# Substitutions in a minibinder against an ASCH domain-containing protein

The target is an ASCH domain-containing protein from the Microgenomates group.

Target sequence: MVWNGLKAENSPASYFNASRKRYIIKLLMAKHLLRIRAVDRKFFNAIRFDEKTIETRAATDKFRLIKPGDILKFICGKDVLEKKVLKAYHFKNIDGLIKSLEIKKIIPFASSLEEAKKIWFGFPDYKEKIKKYGLVAFELENK

Starting binder sequence: EKKYVAYVEIEEELDENGKTYYDISVKLGDPKYKNLDDVKDYVAKFVFDPETKKLTIKGSNNPDIDELLKEIAKFALKLVLQ

Co-folded model of the target and the binder:
Amino acid sequence: MVWNGLKAENSPASYFNASRKRYIIKLLMAKHLLRIRAVDRKFFNAIRFDEKTIETRAATDKFRLIKPGDILKFICGKDVLEKKVLKAYHFKNIDGLIKSLEIKKIIPFASSLEEAKKIWFGFPDYKEKIKKYGLVAFELENK
Amino acid sequence: EKKYVAYVEIEEELDENGKTYYDISVKLGDPKYKNLDDVKDYVAKFVFDPETKKLTIKGSNNPDIDELLKEIAKFALKLVLQ
């Protein structure tokens, strides 16, 4: 018996440790389609060239389920681009997002925070949806 | 369309002072594998301290994706500890 090693078959300490909680989780990675309007093509291009490395959406049910390892499939007209989600953030409001993340990685062509907010709230219903649901942000693979 | 599966094993442990910590293994691979031991594509191991909420990497076989596997571990921890 190897009692001193806290192993060996059937030692009290070894047996006690074997009864601790153990979880085995299987996570299927999902693909999510995200449409970008033709008028917003510069956002699509910014993602394609790794200038925009953070995608943001109002945290509706569809977007709250997106997790690290999932793939975002961006569609702009006939063009398609896939990016893996590296990290997912949840914010109650835009102030929390601005304190945590670099705005240049979200809207690289905005010259100031004020311009970025103007661009964001120019999207239909975005301000109201953010107020109701909050925000999600996805850090995307880049290279 | 190739699908990927993350297999996350989380095991509760006690240190020498009786303090709880968690050993975590994240394996990312093809969903056709039935056992964790068969999954060999990407593996990282972590330790999680539930008091400090600190997740520390112990080792991996592909450093290029350590951050991704760490975020997958965080997601899995939320599922089972909250």

Every structure and outcome described here is a model prediction rather than an experimental result.

## The binder's first strand and helix

The first step makes the binder substitution E13D, which would seem to leave predicted affinity where it was. The shorter acid keeps the salt bridge with target R20 and also rests against that residue. The starting design remains the incumbent, the best so far.

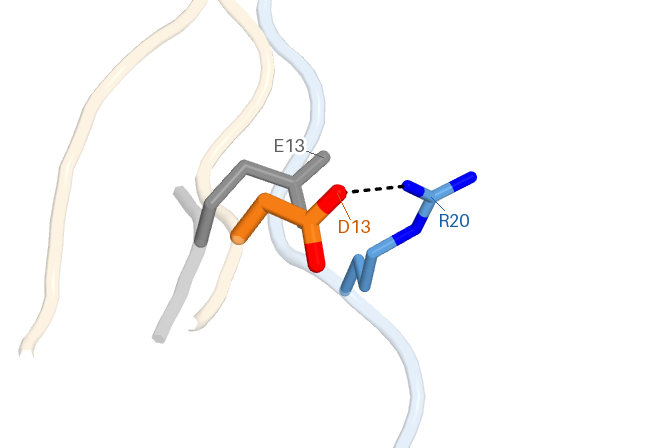
E13D beside target R20, with the old side chain in gray, the new one in orange and target residues in blue. Dashes in these pictures mark polar contacts in a single prediction; the discussion ignores those that don't recur across predictions.

With Y7R+E12P+I72V, predicted engagement with the target fades. Binder R7 gives up the tyrosine's packing on target K26, and P12, lacking an amide hydrogen, loses the backbone hydrogen bond with target K21. Binder V72 keeps target P68 and adds M29, but the binder's E13 loses its salt bridge. A loosened strand is a plausible cause, though no substitution is tested alone.

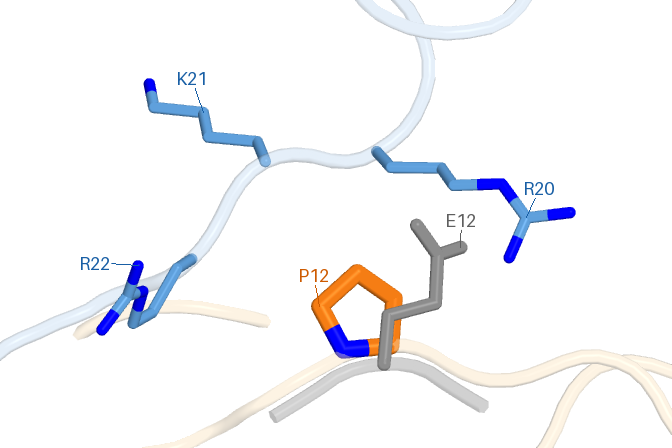
E12P with target R20, K21 and R22.

Next comes E11Q+L14I+L68V, and modelled binding is greatly diminished. Binder Q11 hydrogen-bonds to the backbone of target K21, I14 grazes target R20, and V68 holds target P68 while adding L86. These apparent gains do not explain the drop.

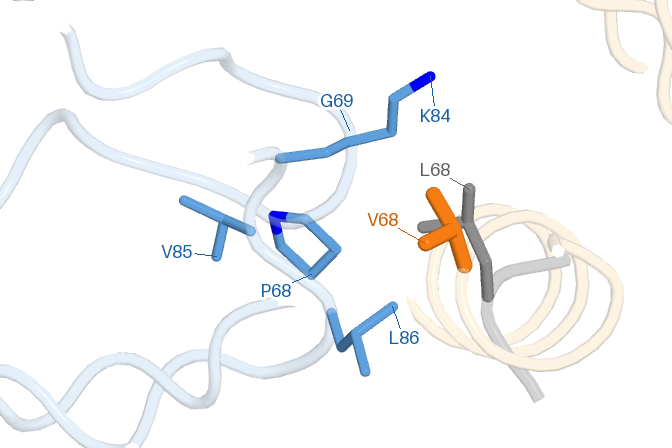
L68V near target P68, K84 and L86.

Predicted binding after E67D is on par with the incumbent's. Neither acid at this helix position makes a lasting contact with the target. Elsewhere, the salt bridge from binder E1 to target K31 lapses at no evident cost.

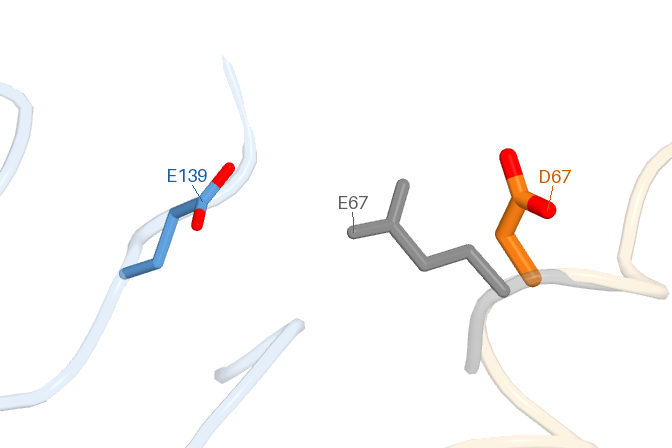
E67D with target E139.

It would seem that F75Y raises predicted affinity, and this variant becomes the incumbent. The binder's phenylalanine lies against target L27 and K67; tyrosine keeps both and reaches P68 too. The hydroxyl-bearing ring may cover more of this patch, where the lysine's aliphatic stem and the proline ring offer surfaces suited to an aromatic group.

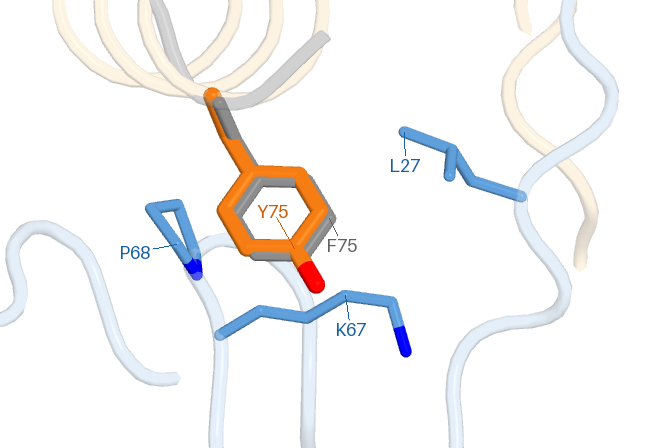
F75Y with target L27, K67 and P68.

## Backbone pairing and its neighbours

The Y4F variant's predicted engagement remains steady, so the incumbent stays. Either ring packs on target M29, and the backbone hydrogen bond to that residue persists, suggesting that the hydroxyl is dispensable. Binder L68 slips off target L86.

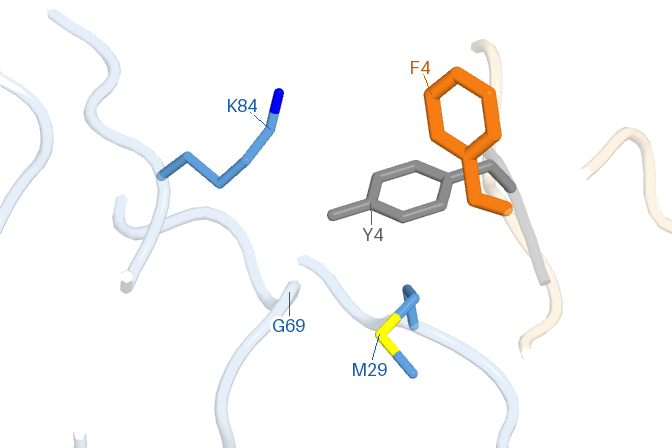
Y4F with target M29, G69 and K84.

With E13V, computed binding is preserved. Valine cannot form the salt bridge to target R20 and lies against target N17 instead, while binder E11 gains a hydrogen bond to target S19 and binder E12 pairs with the backbone of target R20. The lost charge pair seems replaceable, and the incumbent stands.

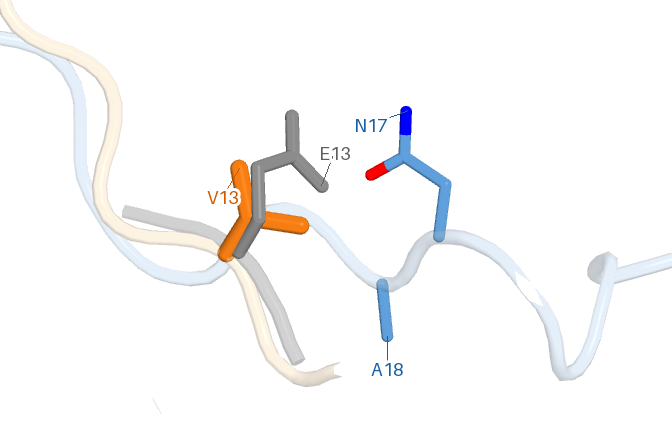
E13V near target N17 and A18, with the old binder laid onto the new pose.

Predicted binding after I10Q+E12Q+E71W matches the incumbent's, but in a different pose. Binder Q10 loses the isoleucine's packing on target Y23 and I25 and pairs with target K21 instead of Y23. Binder Q12 likewise moves from target K21 to S19, so the strand has slid by two residues. Binder W71 trades the salt bridge with target K87 for packing on L65 and K67, keeping P68. This arrangement brings no advantage and is not carried forward.

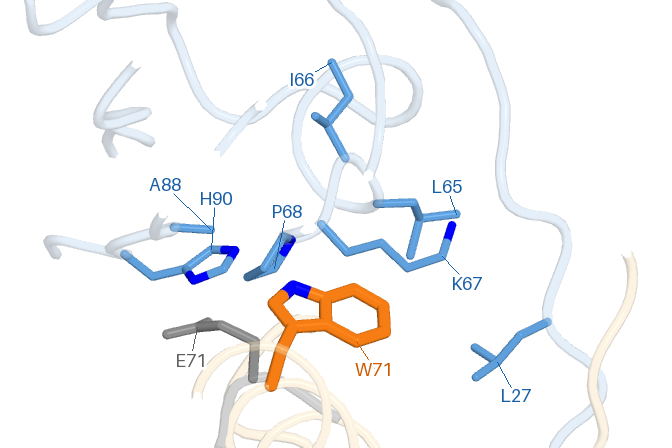
E71W near target L65, K67 and P68, with the old binder laid onto the new pose.

E11V would seem to leave predicted affinity unchanged. The binder's glutamate only brushes target K21 and R22, whereas valine packs on R20 and R22. Binder Y75 meanwhile loses target P68, which may offset the gain, and the incumbent is kept.

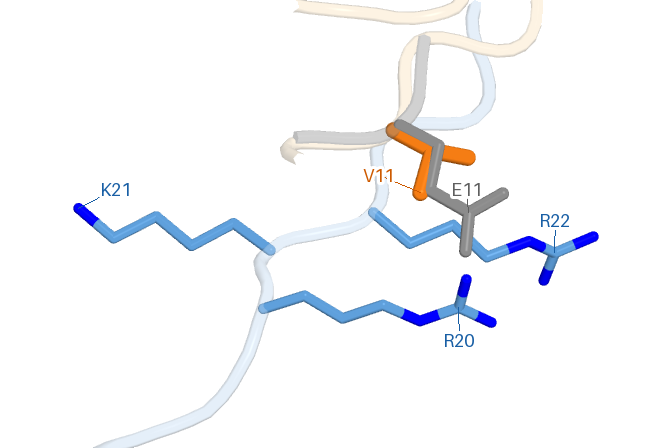
E11V with target R20, K21 and R22.

For E12R+E71K+V80A, predicted engagement falls sharply, and the binder cannot be placed with confidence. In the incumbent, binder E12 lies on target K21, E71 forms a salt bridge with target K87, and V80 packs on target Y23 and I25. Positive charges facing lysines and a trimmed hydrophobic contact could each contribute, but their effects cannot be separated.

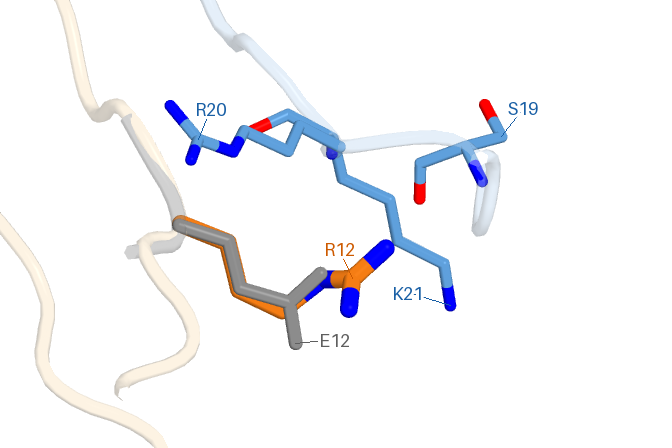
E12R near target S19, R20 and K21, with the variant laid onto the incumbent's pose.

## The N-terminus and the surfaces around target R22 and P68

With E1Q+Y7F+D23A, modelled binding is enhanced, and all three substitutions enter the incumbent. Binder Q1 leaves the salt bridge with target K31, packs on target I71 and E82, and hydrogen-bonds to target E82 and E141. A neutral amide plausibly suits these acidic neighbours better than glutamate does. Binder F7 keeps the packing on target K26, and position 23 makes no lasting contact before or after. The visible change centres on Q1, but the credit belongs to the set.

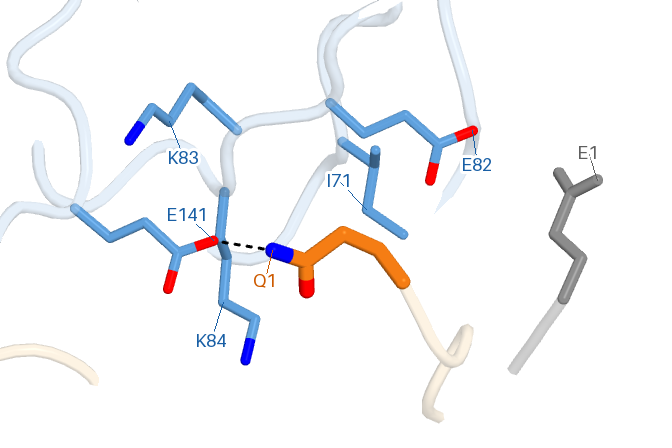
E1Q near target I71, E82 and E141, with the old binder laid onto the new pose.

Predicted binding after E9I+L14F+L68E is far worse than the incumbent's. Binder I9 loses the salt bridge with target R22, while F14 comes to rest on target R20. Binder E68 exchanges packing on target P68 and L86 for a salt bridge with target K84. The new contacts may be poor compensation for a lost charge pair and a charge placed by a nonpolar patch.

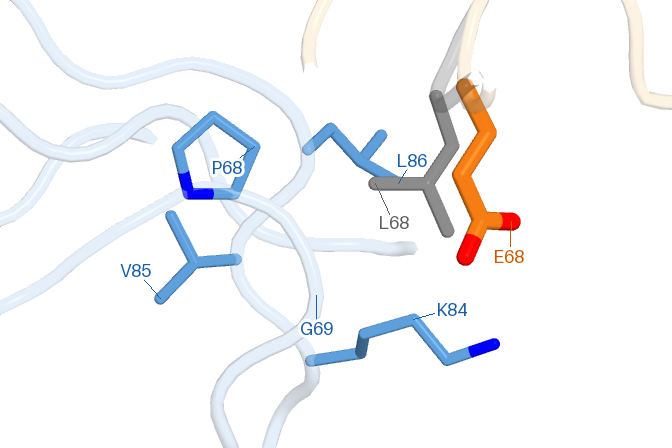
L68E near target P68, K84 and L86.

It would seem that E9D+L14E+L28Y leaves predicted affinity about level. Binder D9 keeps the salt bridge with target R22, although it loses the glutamate's contact with target I24. Binder E14 only skims target R20, and Y28 settles against target M29. Either acid appears workable at position 9, and the incumbent is unchanged.

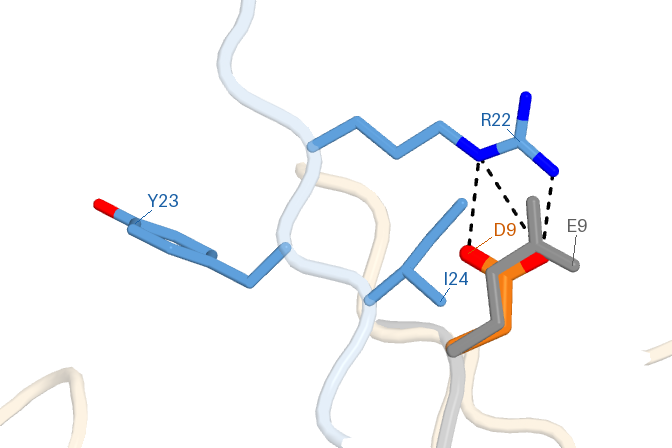
E9D with target R22, Y23 and I24.

The E9D+G18P+Y75W variant's predicted engagement intensifies, making it the new incumbent. Binder D9 again pairs with target R22, and loop position 18 has no steady target contact as glycine or proline. Binder W75 retains target K67 and P68 and swaps L27 for L65. The broad indole may fit this surface better, in keeping with F75Y, though proline could also help by stiffening the loop.

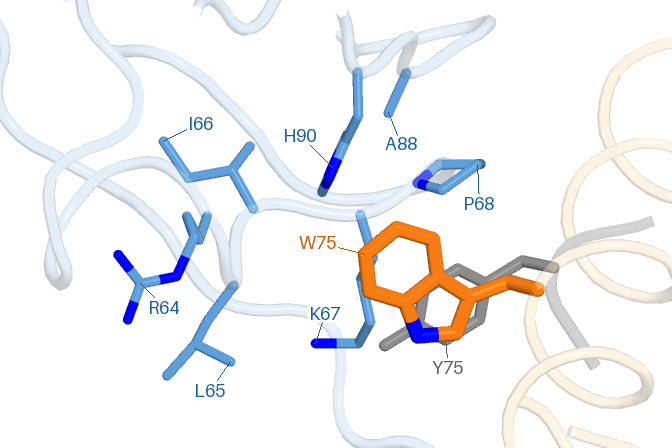
Y75W near target L65, K67 and P68.

## The strand alongside target residues 20 to 23

With E12D, computed binding is greatly diminished. Binder D12 keeps the glutamate's hydrogen bonds and packing with target K21 and adds contacts with target R20, including a salt bridge. The contacts do not account for the loss. Aspartate's low preference for β-strands is one possible factor, although positions 9 and 13 accept it.

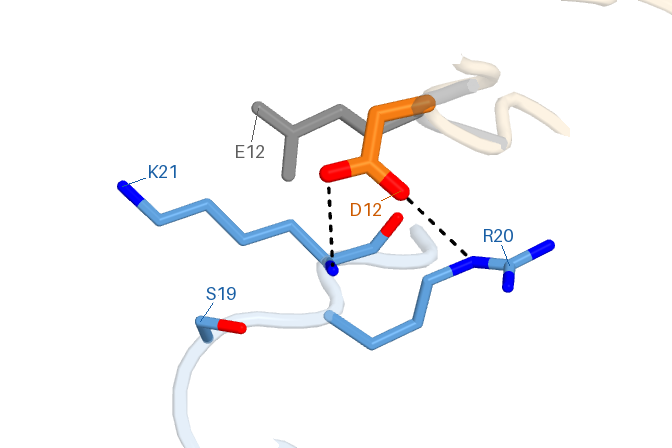
E12D with target S19, R20 and K21.

Predicted binding after A6Q+I10Y+K34W is far below the incumbent's, with no reliable pose emerging. In the incumbent, binder A6 pairs with the backbone of target L27, I10 pairs with target Y23 and packs on Y23 and I25, and K34 scarcely meets target K26. Larger side chains at 6 and 10 may crowd the paired strands, but no single cause is isolated.

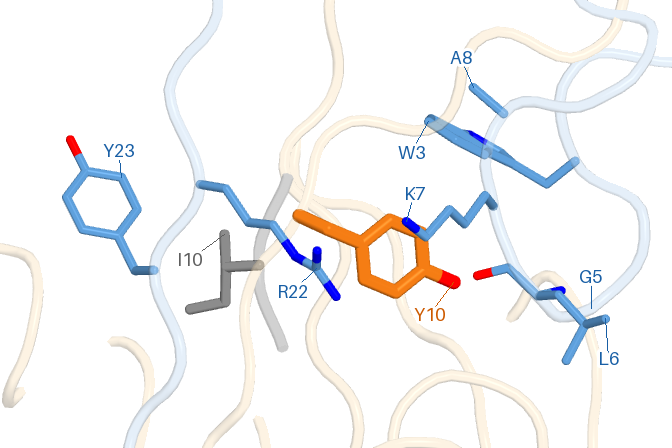
I10Y near target R22 and Y23, with the variant laid onto the incumbent's pose.

K2M+E11L+E13R would seem to lower predicted affinity greatly, and the pose changes. Binder M2 now lies on target K26, L27 and L28. Binder L11 packs on target A18 and R20, while R13 has no lasting contact, so neither retains its glutamate's salt bridge to R20. Valine was tolerated at each of these two positions separately in an earlier incumbent; removing both acids while bringing a positive charge near target R20 may be what costs binding.

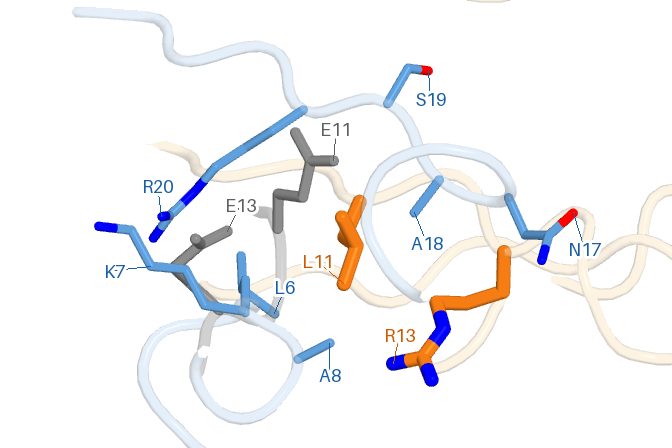
E11L and E13R near target N17, A18 and R20.

## The interface as a whole

The best design carries E1Q+Y7F+E9D+G18P+D23A+F75W, with position 75 changed by way of tyrosine. It is predicted to bind far better than the starting design, through a confidently modelled interface.

Final binder sequence: QKKYVAFVDIEEELDENPKTYYAISVKLGDPKYKNLDDVKDYVAKFVFDPETKKLTIKGSNNPDIDELLKEIAKWALKLVLQ

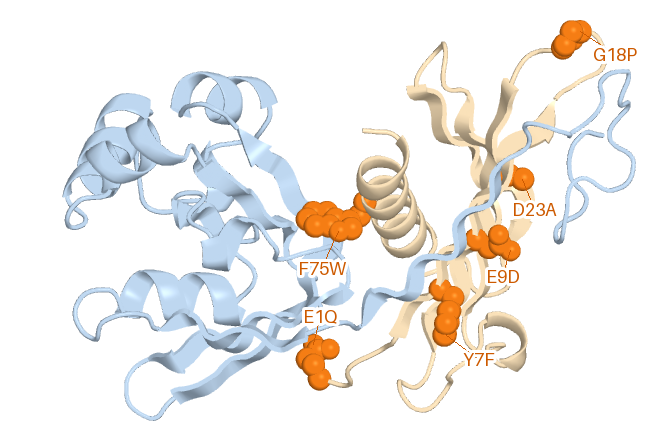
The final complex, with the target in pale blue, the binder in pale orange and side chains that differ from the start as orange spheres.

The predictions favor a binder that extends the target's β-sheet, with binder residues 4, 6, 8, 10 and 12 pairing through the backbone with target M29, L27, I25, Y23 and K21. The preferred strand has a small residue at 6, an aromatic ring at 7 against target K26, and isoleucine at 10, which joins binder V80 in covering target Y23 and I25. Acids at binder positions 9, 11 and 13 complement target R22 and R20, although 11 and 13 each tolerate valine. Glutamate is favored at 12, and neutral glutamine at 1 appears to suit target E82.

On the binder's helix, the predictions favor tyrosine or tryptophan at 75 against target K67 and P68, with L68 and I72 also covering that proline and E71 lying by target K87. They argue against aspartate at binder position 12 and, less specifically because these came in combinations, against proline at 12, bulky residues at 6 and 10, replacing L68, shrinking V80, losing the acid at 9, and positive charges at 12, 13 or 71. Added contacts alone are a poor guide to predicted binding against this target.